The target was tRNA-specific adenosine deaminase from Corynebacterium.

Target sequence: MTDNLTDNAGLTETDLGFLRRAIELSEESKQRGRHPFAALVVDADGVVLSAKGNNSMPPEGDPTQHAELTAAAEAATKRMLEELAGATLYTSAEPCVMCTGAVYWTGIGRIVYALSEKKLATLTGDDPENPTFDLPCREVAARGQRVIEIHGPALEDEAAAPHLGFWRPTEG

Starting minibinder: QKFSEREMQELLRLLQAAIRDAADAGDEERARRAAEVFRRLYYKGDLSPDDIEFVAELRRARR

In silico complex, binder last:
């Protein structure tokens, strides 16, 4: 494990515990034949409101059903908008523009992500199953009319493990 | 080989059921194999000869 990882900056042990739970769920998603992504939403009191794996492939799911999006959507059915301002989305990988938007619209106040999109891209390459935007979630959030607190990357080696050997880029 | 839209939908449903059944049975290798065939079909629209044989086996097993 290298010293240049910044995965613990501003994170509590509780945060790391939930983030490891998201990483565990991403491996479970892979074991069920899905992309290895997972997220959970936890309220200010530590109650898990939602835990979701990837469901992006028809007919069971659709390409918009990223783990973060569906976790945020479910949490929004369980709490008032004001209450979600104190909630955290924990996700195994940095949310894309779509999922960052879902956090924004649901009122969730905090994102903690493990695997950065930049590091994920080194694993996925040009695999058409996961064409990335190369657009950091912090840049997306900065354009909104409210603050979303964002922490990550963290625990990147642990978070990358489910992705090793999973993607099929065309380059050697 | 190319598939009609109706054939594509039927194959994707068959493969998703195979993935679910294998995962529920703890057969990780079969779940992984079925998932790889599903992903190739869904994202690339075709199957290798070995994948076609795998699908044929699935059809025989499911009536």
């Amino acid at each position: 494990m290298t010293d240049n990882l910044t995965d613990n900056a501003g994170l509590t042990e509780t945060d790391l515990g939930f983030l490891r739970r998201a990483i565990e769920l991403s491996e479970e998603s892979k074991q069920r034949g899905r992309h290895p992504f997972a997220a959970l939403v936890v309220d200010a009191d530590g109650v898990v409101l939602s835990a979701k794996g990837n469901n992006s492939m028809p007919p069971e799911g659709d390409p918009t059903q990223h783990a973060e999006l569906t976790a945020a959507a479910e949490a929004a059915t369980k709490r008032m908008l004001e209450e979600l301002a104190g909630a955290t989305l924990y996700t195994s990988a940095e949310p894309c523009v779509m999922c960052t938007g879902a956090v924004y619209w649901t009122g969730i106040g905090r994102i903690v992500y493990a695997l950065s999109e930049k590091k994920l891209a080194t694993l996925t390459g040009d695999d058409p199953e996961n064409p990335t935007f190369d657009l950091p979630c912090r840049e997306v959030a900065a354009r909104g009319q409210r603050v979303i607190e964002i922490h990550g990357p963290a625990l990147e080696d642990e978070a990358a493990a489910p992705h090793l050997g999973f993607w099929r880029p065309t380059e050697g | 080989q190319k598939f009609s839209e109706r054939e594509m939908q039927e194959l994707l449903r068959l493969l998703q059921a195979a993935i679910r059944d294998a995962a529920d049975a703890g057969d990780e290798e079969r779940a992984r194999r079925a998932a790889e065939v599903f992903r190739r079909l869904y994202y690339k629209g075709d199957l290798s000869p070995d994948d076609i044989e795998f699908v044929a086996e699935l059809r025989r097993a499911r009536r």

All structures and binding outcomes here were computational predictions, and none was measured.

## Round 1

R20→E in the binder's first helix and F38→H in its second ranked higher than the start, giving the first working design. The starting binder could not be placed reliably on the target. Now H38 lay against target M57 and hydrogen-bonded to the backbone of target P58, a bond phenylalanine's side chain cannot make. E20 found no stable partner, though neither mutation was tested alone.

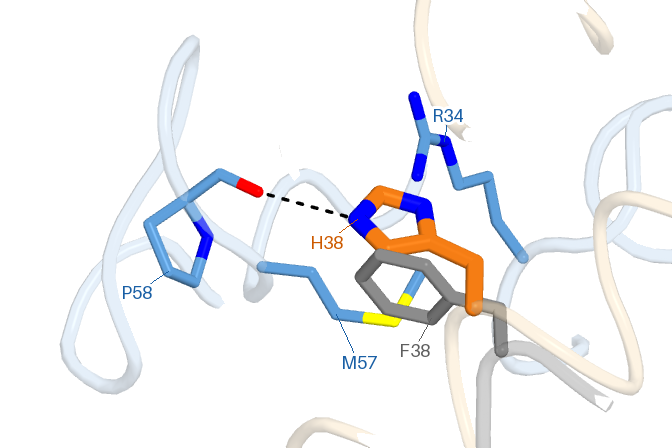
F38→H near target R34, M57 and P58, with the old side chain gray, the new one orange and target residues blue. Each close-up shows one of several predicted models, with close polar atoms joined by dashes; a bond that most other predictions lack is treated as absent in the text.

## Round 2

With Q9→E and I19→T, both in helix 1, the design ranked higher, and both were kept. Position 9 had no lasting target contact in either form, while the smaller, more polar threonine gave up isoleucine's faint contact with target R34. The contacts did not explain the gain.

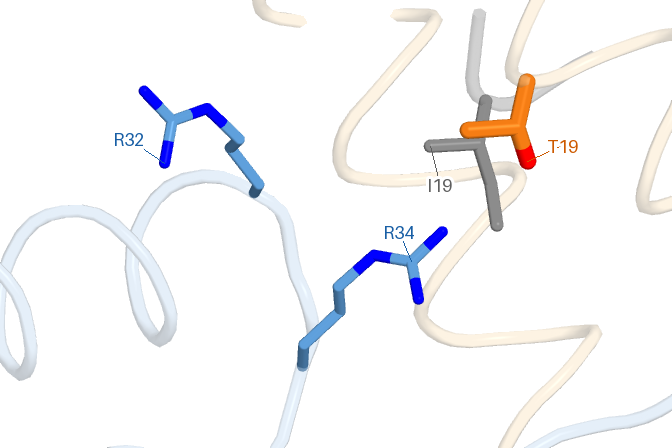
I19→T beside target R32 and R34.

## Round 3

L12→S and R13→D in helix 1, with R32→F in helix 2, ranked lower and were dropped. Positions 12 and 13 still only grazed the target's P58–P59 loop. Binder R32 had rested against target Q31 and R32, whereas phenylalanine met target F166. Leaving that helix may have been costly, but the other mutations could also have contributed.

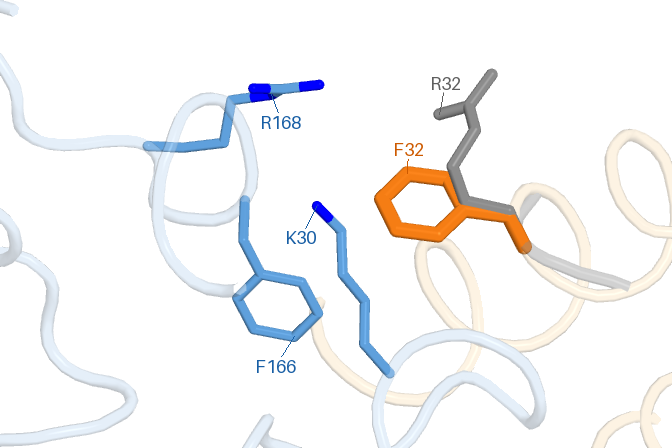
R32→F with target K30, F166 and R168, the old binder overlaid on the new pose.

## Round 4

Q16→G in helix 1 and H38→Y in helix 2 ranked far lower and were discarded. Binder Q16 had leaned on target P59 and E60, and H38 had engaged target M57 and P58. The variant had no reliable placement, so new contacts could not be read. Changing two residues facing the same loop may have been too disruptive.

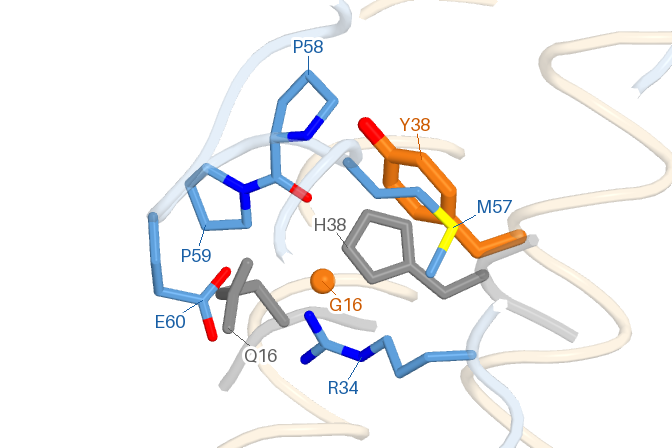
H38→Y and Q16→G with target R34, M57, P58, P59 and E60.

## Round 5

Pairing E36→K with H38→Y in helix 2 ranked lower, leaving the working design unchanged. Lysine lost glutamate's slight contact with target G33. Tyrosine preserved the target M57 contact and P58 backbone bond, but binder R39 lost its bond to target G33, and binder Y42 left target P63. The larger ring may have shifted the helix. Salt bridges gained by binder E20 and D24 with target arginines evidently did not compensate.

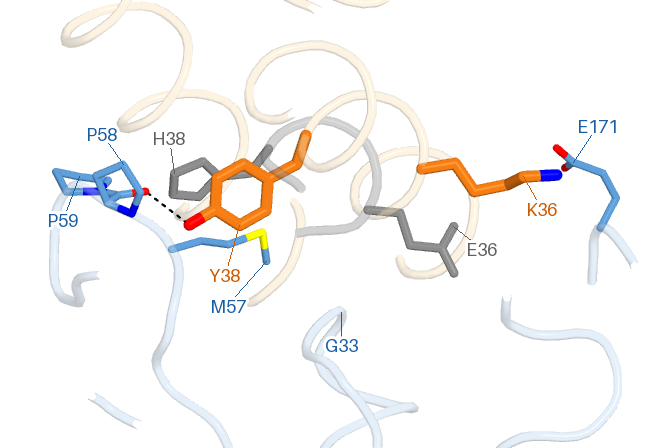
H38→Y and E36→K with target G33, M57, P58, P59 and E171.

## Round 6

R40→H and K44→R, both in helix 2, ranked higher and entered the working design. Position 40, previously without a steady partner, now brushed target E129. R44 retained lysine's salt bridges to target D127 and E129 and its contact with P128, and also lay against E129. Arginine's broad, flat charged group may have suited this acidic loop better, although its effect was not isolated.

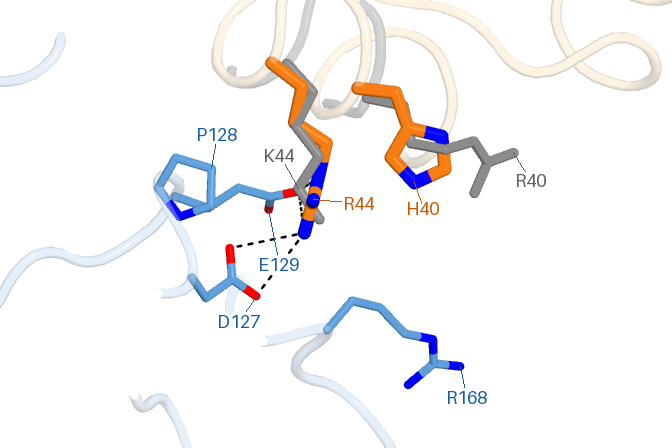
K44→R and R40→H near target D127, P128, E129 and R168.

## Round 7

On its own, E28→P ranked higher and was carried forward. Neither residue held a steady target contact. Elsewhere, binder R39 settled against target E129 and binder H40 hydrogen-bonded to target R168, while other contacts lapsed, including binder Y43 with target M57. Proline often fits near the start of a helix, so it may have helped indirectly by steadying helix 2.

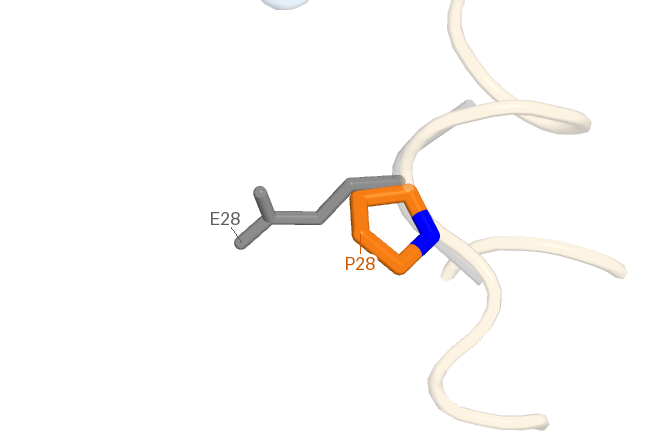
E28→P, with no target residue near enough to draw.

## Round 8

The combination of Q16→G in helix 1 and R32→M in helix 2 ranked far lower and was set aside. Glycine reduced glutamine's packing against target P59 and E60 to a trace of contact with E60. Methionine still met target Q31, but lacked arginine's hydrogen bond to it and its contact with target R32. Thinning both patches together plausibly caused the drop.

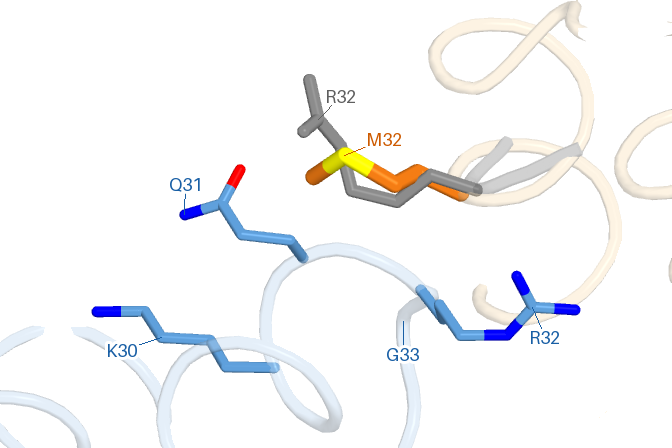
R32→M beside target K30, Q31, R32 and G33.

## Round 9

After R39→K and Y42→R in helix 2, the design ranked far lower, and neither was kept. No dependable bound arrangement remained. Binder R39 had bonded to the target G33 backbone, formed a salt bridge with E129, and touched H35, M57 and F166. Binder Y42 had covered target M57, P58 and P63. Lysine probably could not reproduce arginine's network, and a charge likely suited the nonpolar patch less than a ring did, but the effects were not separated.

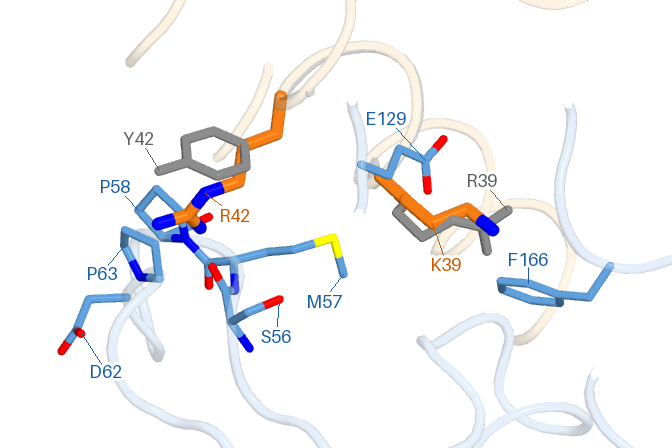
R39→K and Y42→R overlaid on the earlier pose, with target S56, M57, P58, D62, P63, E129 and F166.

## Round 10

R13→Y in helix 1 ranked about level with the working design and was not adopted. Both side chains rested on target P59, and binder Q16 gained a hydrogen bond to the target E60 backbone. Aromatic rings often pair well with proline, but arginine's long chain apparently served equally well.

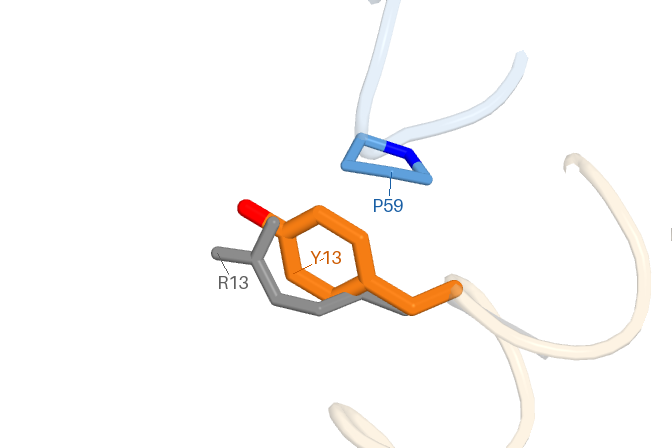
R13→Y next to target P59.

## Round 11

A35→G in helix 2 left the ranking essentially unchanged, so alanine stayed. Its methyl group had sat against target G33, while glycine lightly skimmed target R32, G33, R34 and M57. Gains nearby, including a hydrogen bond from binder H38 to target R34, may have balanced the lost packing.

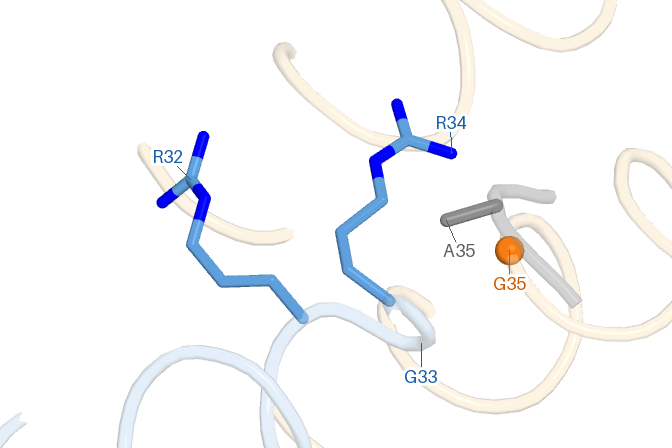
A35→G near target R32, G33 and R34.

## Round 12

The helix 2 mutations R39→H and Y43→F ranked far lower and were rejected. Histidine hydrogen-bonded to target H35 and E129, but lost arginine's E129 salt bridge, G33 backbone bond and F166 contact. Phenylalanine, lacking a hydroxyl, lost the bond to target S56 and traded H35 for M57 and P128. The shorter, largely neutral residue at 39 was a plausible cause, though it was not tested alone.

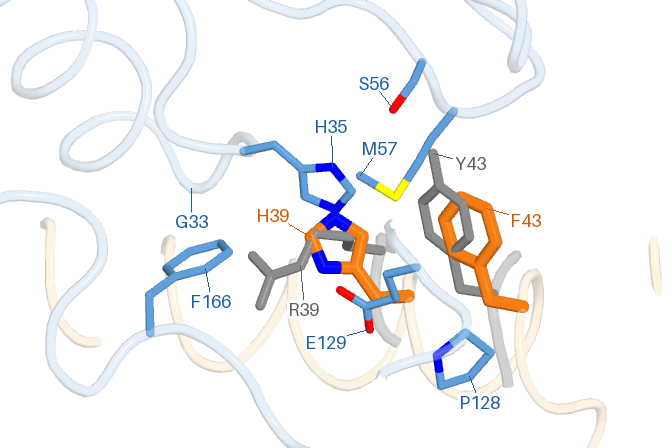
R39→H and Y43→F with target G33, H35, S56, M57, P128, E129 and F166.

## Round 13

Together, A35→G and H38→Y in helix 2 ranked far lower and were not retained. Binder A35 had contacted target G33, and H38 target M57 and P58, but the variant could not be positioned with confidence. Since glycine alone had been neutral, suspicion fell on the bulkier tyrosine or on the combination.

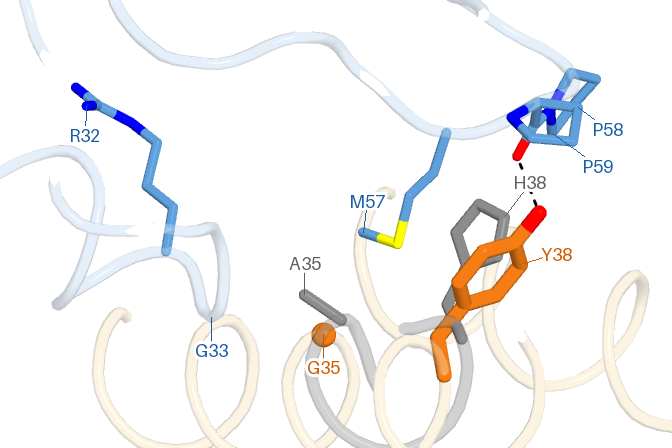
H38→Y and A35→G with target R32, G33, M57, P58 and P59.

## Round 14

E36→R in helix 2 ranked lower, and the working design kept glutamate. That residue had only brushed target G33, whereas arginine brought a positive charge close to target R168. Repulsion may have outweighed the new hydrogen bonds from binder Q16 to target E60 and from binder R32 to target Q31.

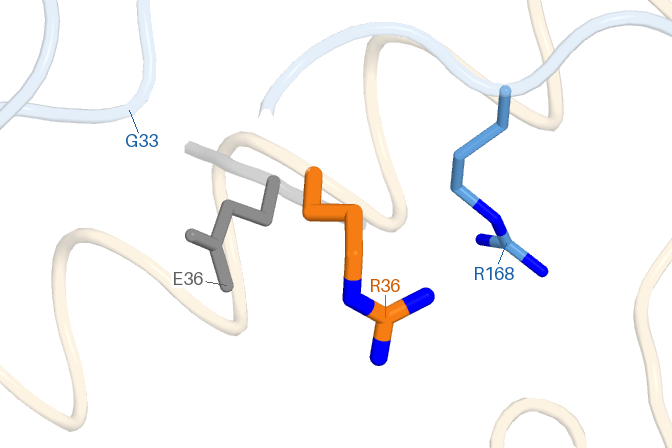
E36→R with target G33 and R168.

## Round 15

R32→M with A35→G, both in helix 2, ranked higher and became the working design. Methionine gave up the hydrogen bond to target Q31 and the contact with target R32, lying instead along K30 and Q31, whose side-chain carbons can suit a flexible nonpolar partner. Glycine loosened the contact with target G33 and grazed M57. Binder E20 gained a salt bridge to target R34, and binder A23 met target R32. Glycine alone had been neutral, which pointed to methionine or the pairing. Unlike in round 8, binder Q16 remained, and it bonded to the target E60 backbone.

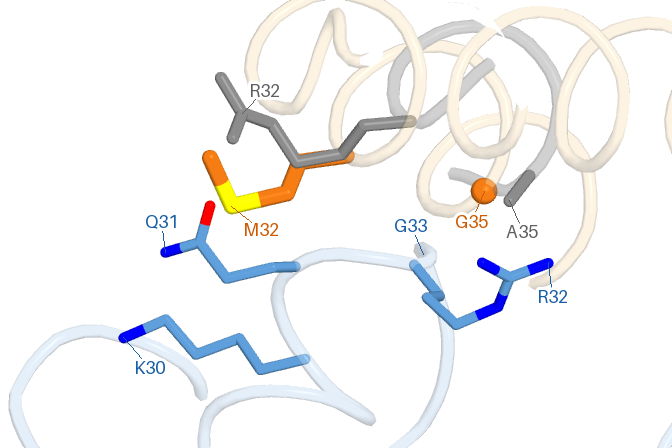
R32→M and A35→G beside target K30, Q31, R32 and G33.

## Round 16

The ranking held about steady with L12→N and E20→D in helix 1, and neither was taken forward. Asparagine sat more firmly against target P58 than leucine had. The shorter aspartate kept the salt bridge to target R34, lost the one to target R32, and lay near negatively charged target E60. These effects may have cancelled.

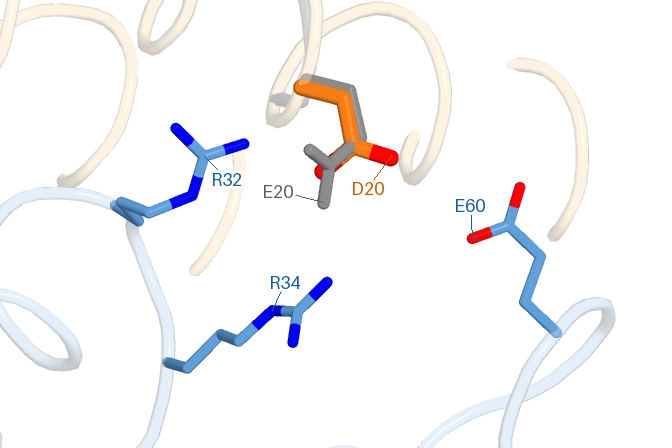
E20→D with target R32, R34 and E60.

## Round 17

Q16→G, E36→R and I52→V, in helices 1, 2 and 3 respectively, ranked higher, and all were kept. Glycine lost glutamine's contacts with target P59 and E60. Position 36, previously unengaged, now pressed against target R168 despite their like charges, and position 52 had no steady partner before or after. Binder T19 reached target G33, while binder Y43 lost target H35, S56 and M57. The contacts offered no clear explanation, and earlier setbacks involving Q16→G and E36→R suggested that context mattered.

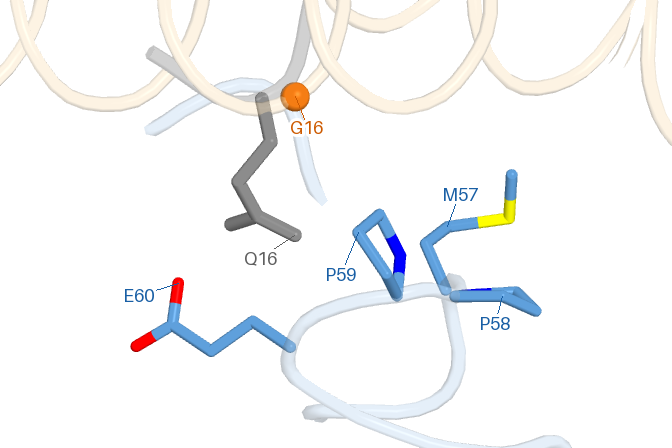
Q16→G near target M57, P58, P59 and E60.

## Round 18

E20→L in helix 1 ranked about the same, so glutamate remained. Leucine replaced the salt bridges to target R32 and R34 with glancing contacts to target R32 and E60. Those bridges apparently added little overall, perhaps because pairing charges also costs them their contact with water.

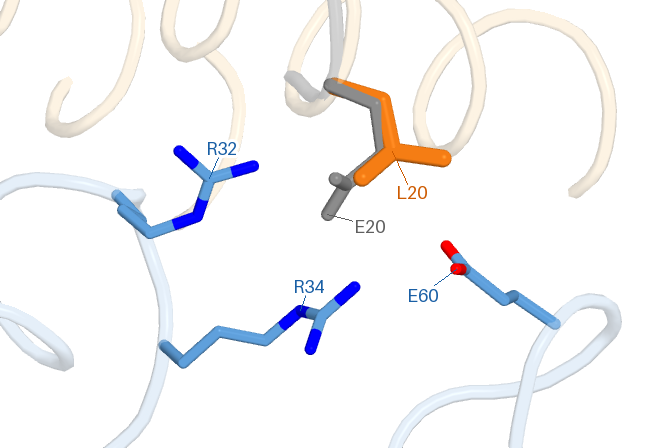
E20→L with target R32, R34 and E60.

## What the predictions favored

The round 17 design was the best overall, ranking far higher than the start, with a confidently predicted interface.

Final sequence: QKFSEREMEELLRLLGAATEDAADAGDPERAMRAGRVHRHLYYRGDLSPDDVEFVAELRRARR

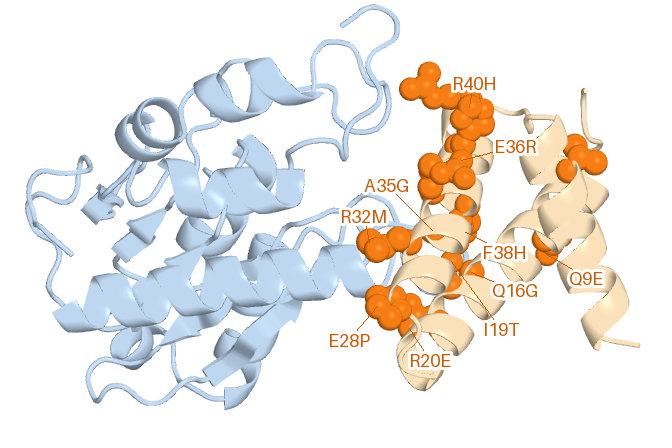
The final complex, with the target pale blue, the binder pale orange and side chains that differ from the start as orange spheres.

The predictions favored an interface carried by binder helix 2. They preferred arginine at 39, reaching between target G33 and E129, and histidine at 38 with tyrosine at 42 around target M57 and P58. Binder Y43 and a positive residue at 44 covered the target's acidic D127–E129 loop. Methionine at 32, paired with glycine at 35, suited target K30 and Q31, and proline helped at 28. In helix 1, binder E20 and D24 faced target arginines, although the charge at 20 appeared dispensable.

The predictions argued against tyrosine at 38 and against replacing binder R39 along with a nearby tyrosine, though these were only tested in combinations. Glycine at 16 and arginine at 36 featured in a higher-ranking design only together, alongside V52 and after M32 and G35 were in place, so neither was favored as a general rule.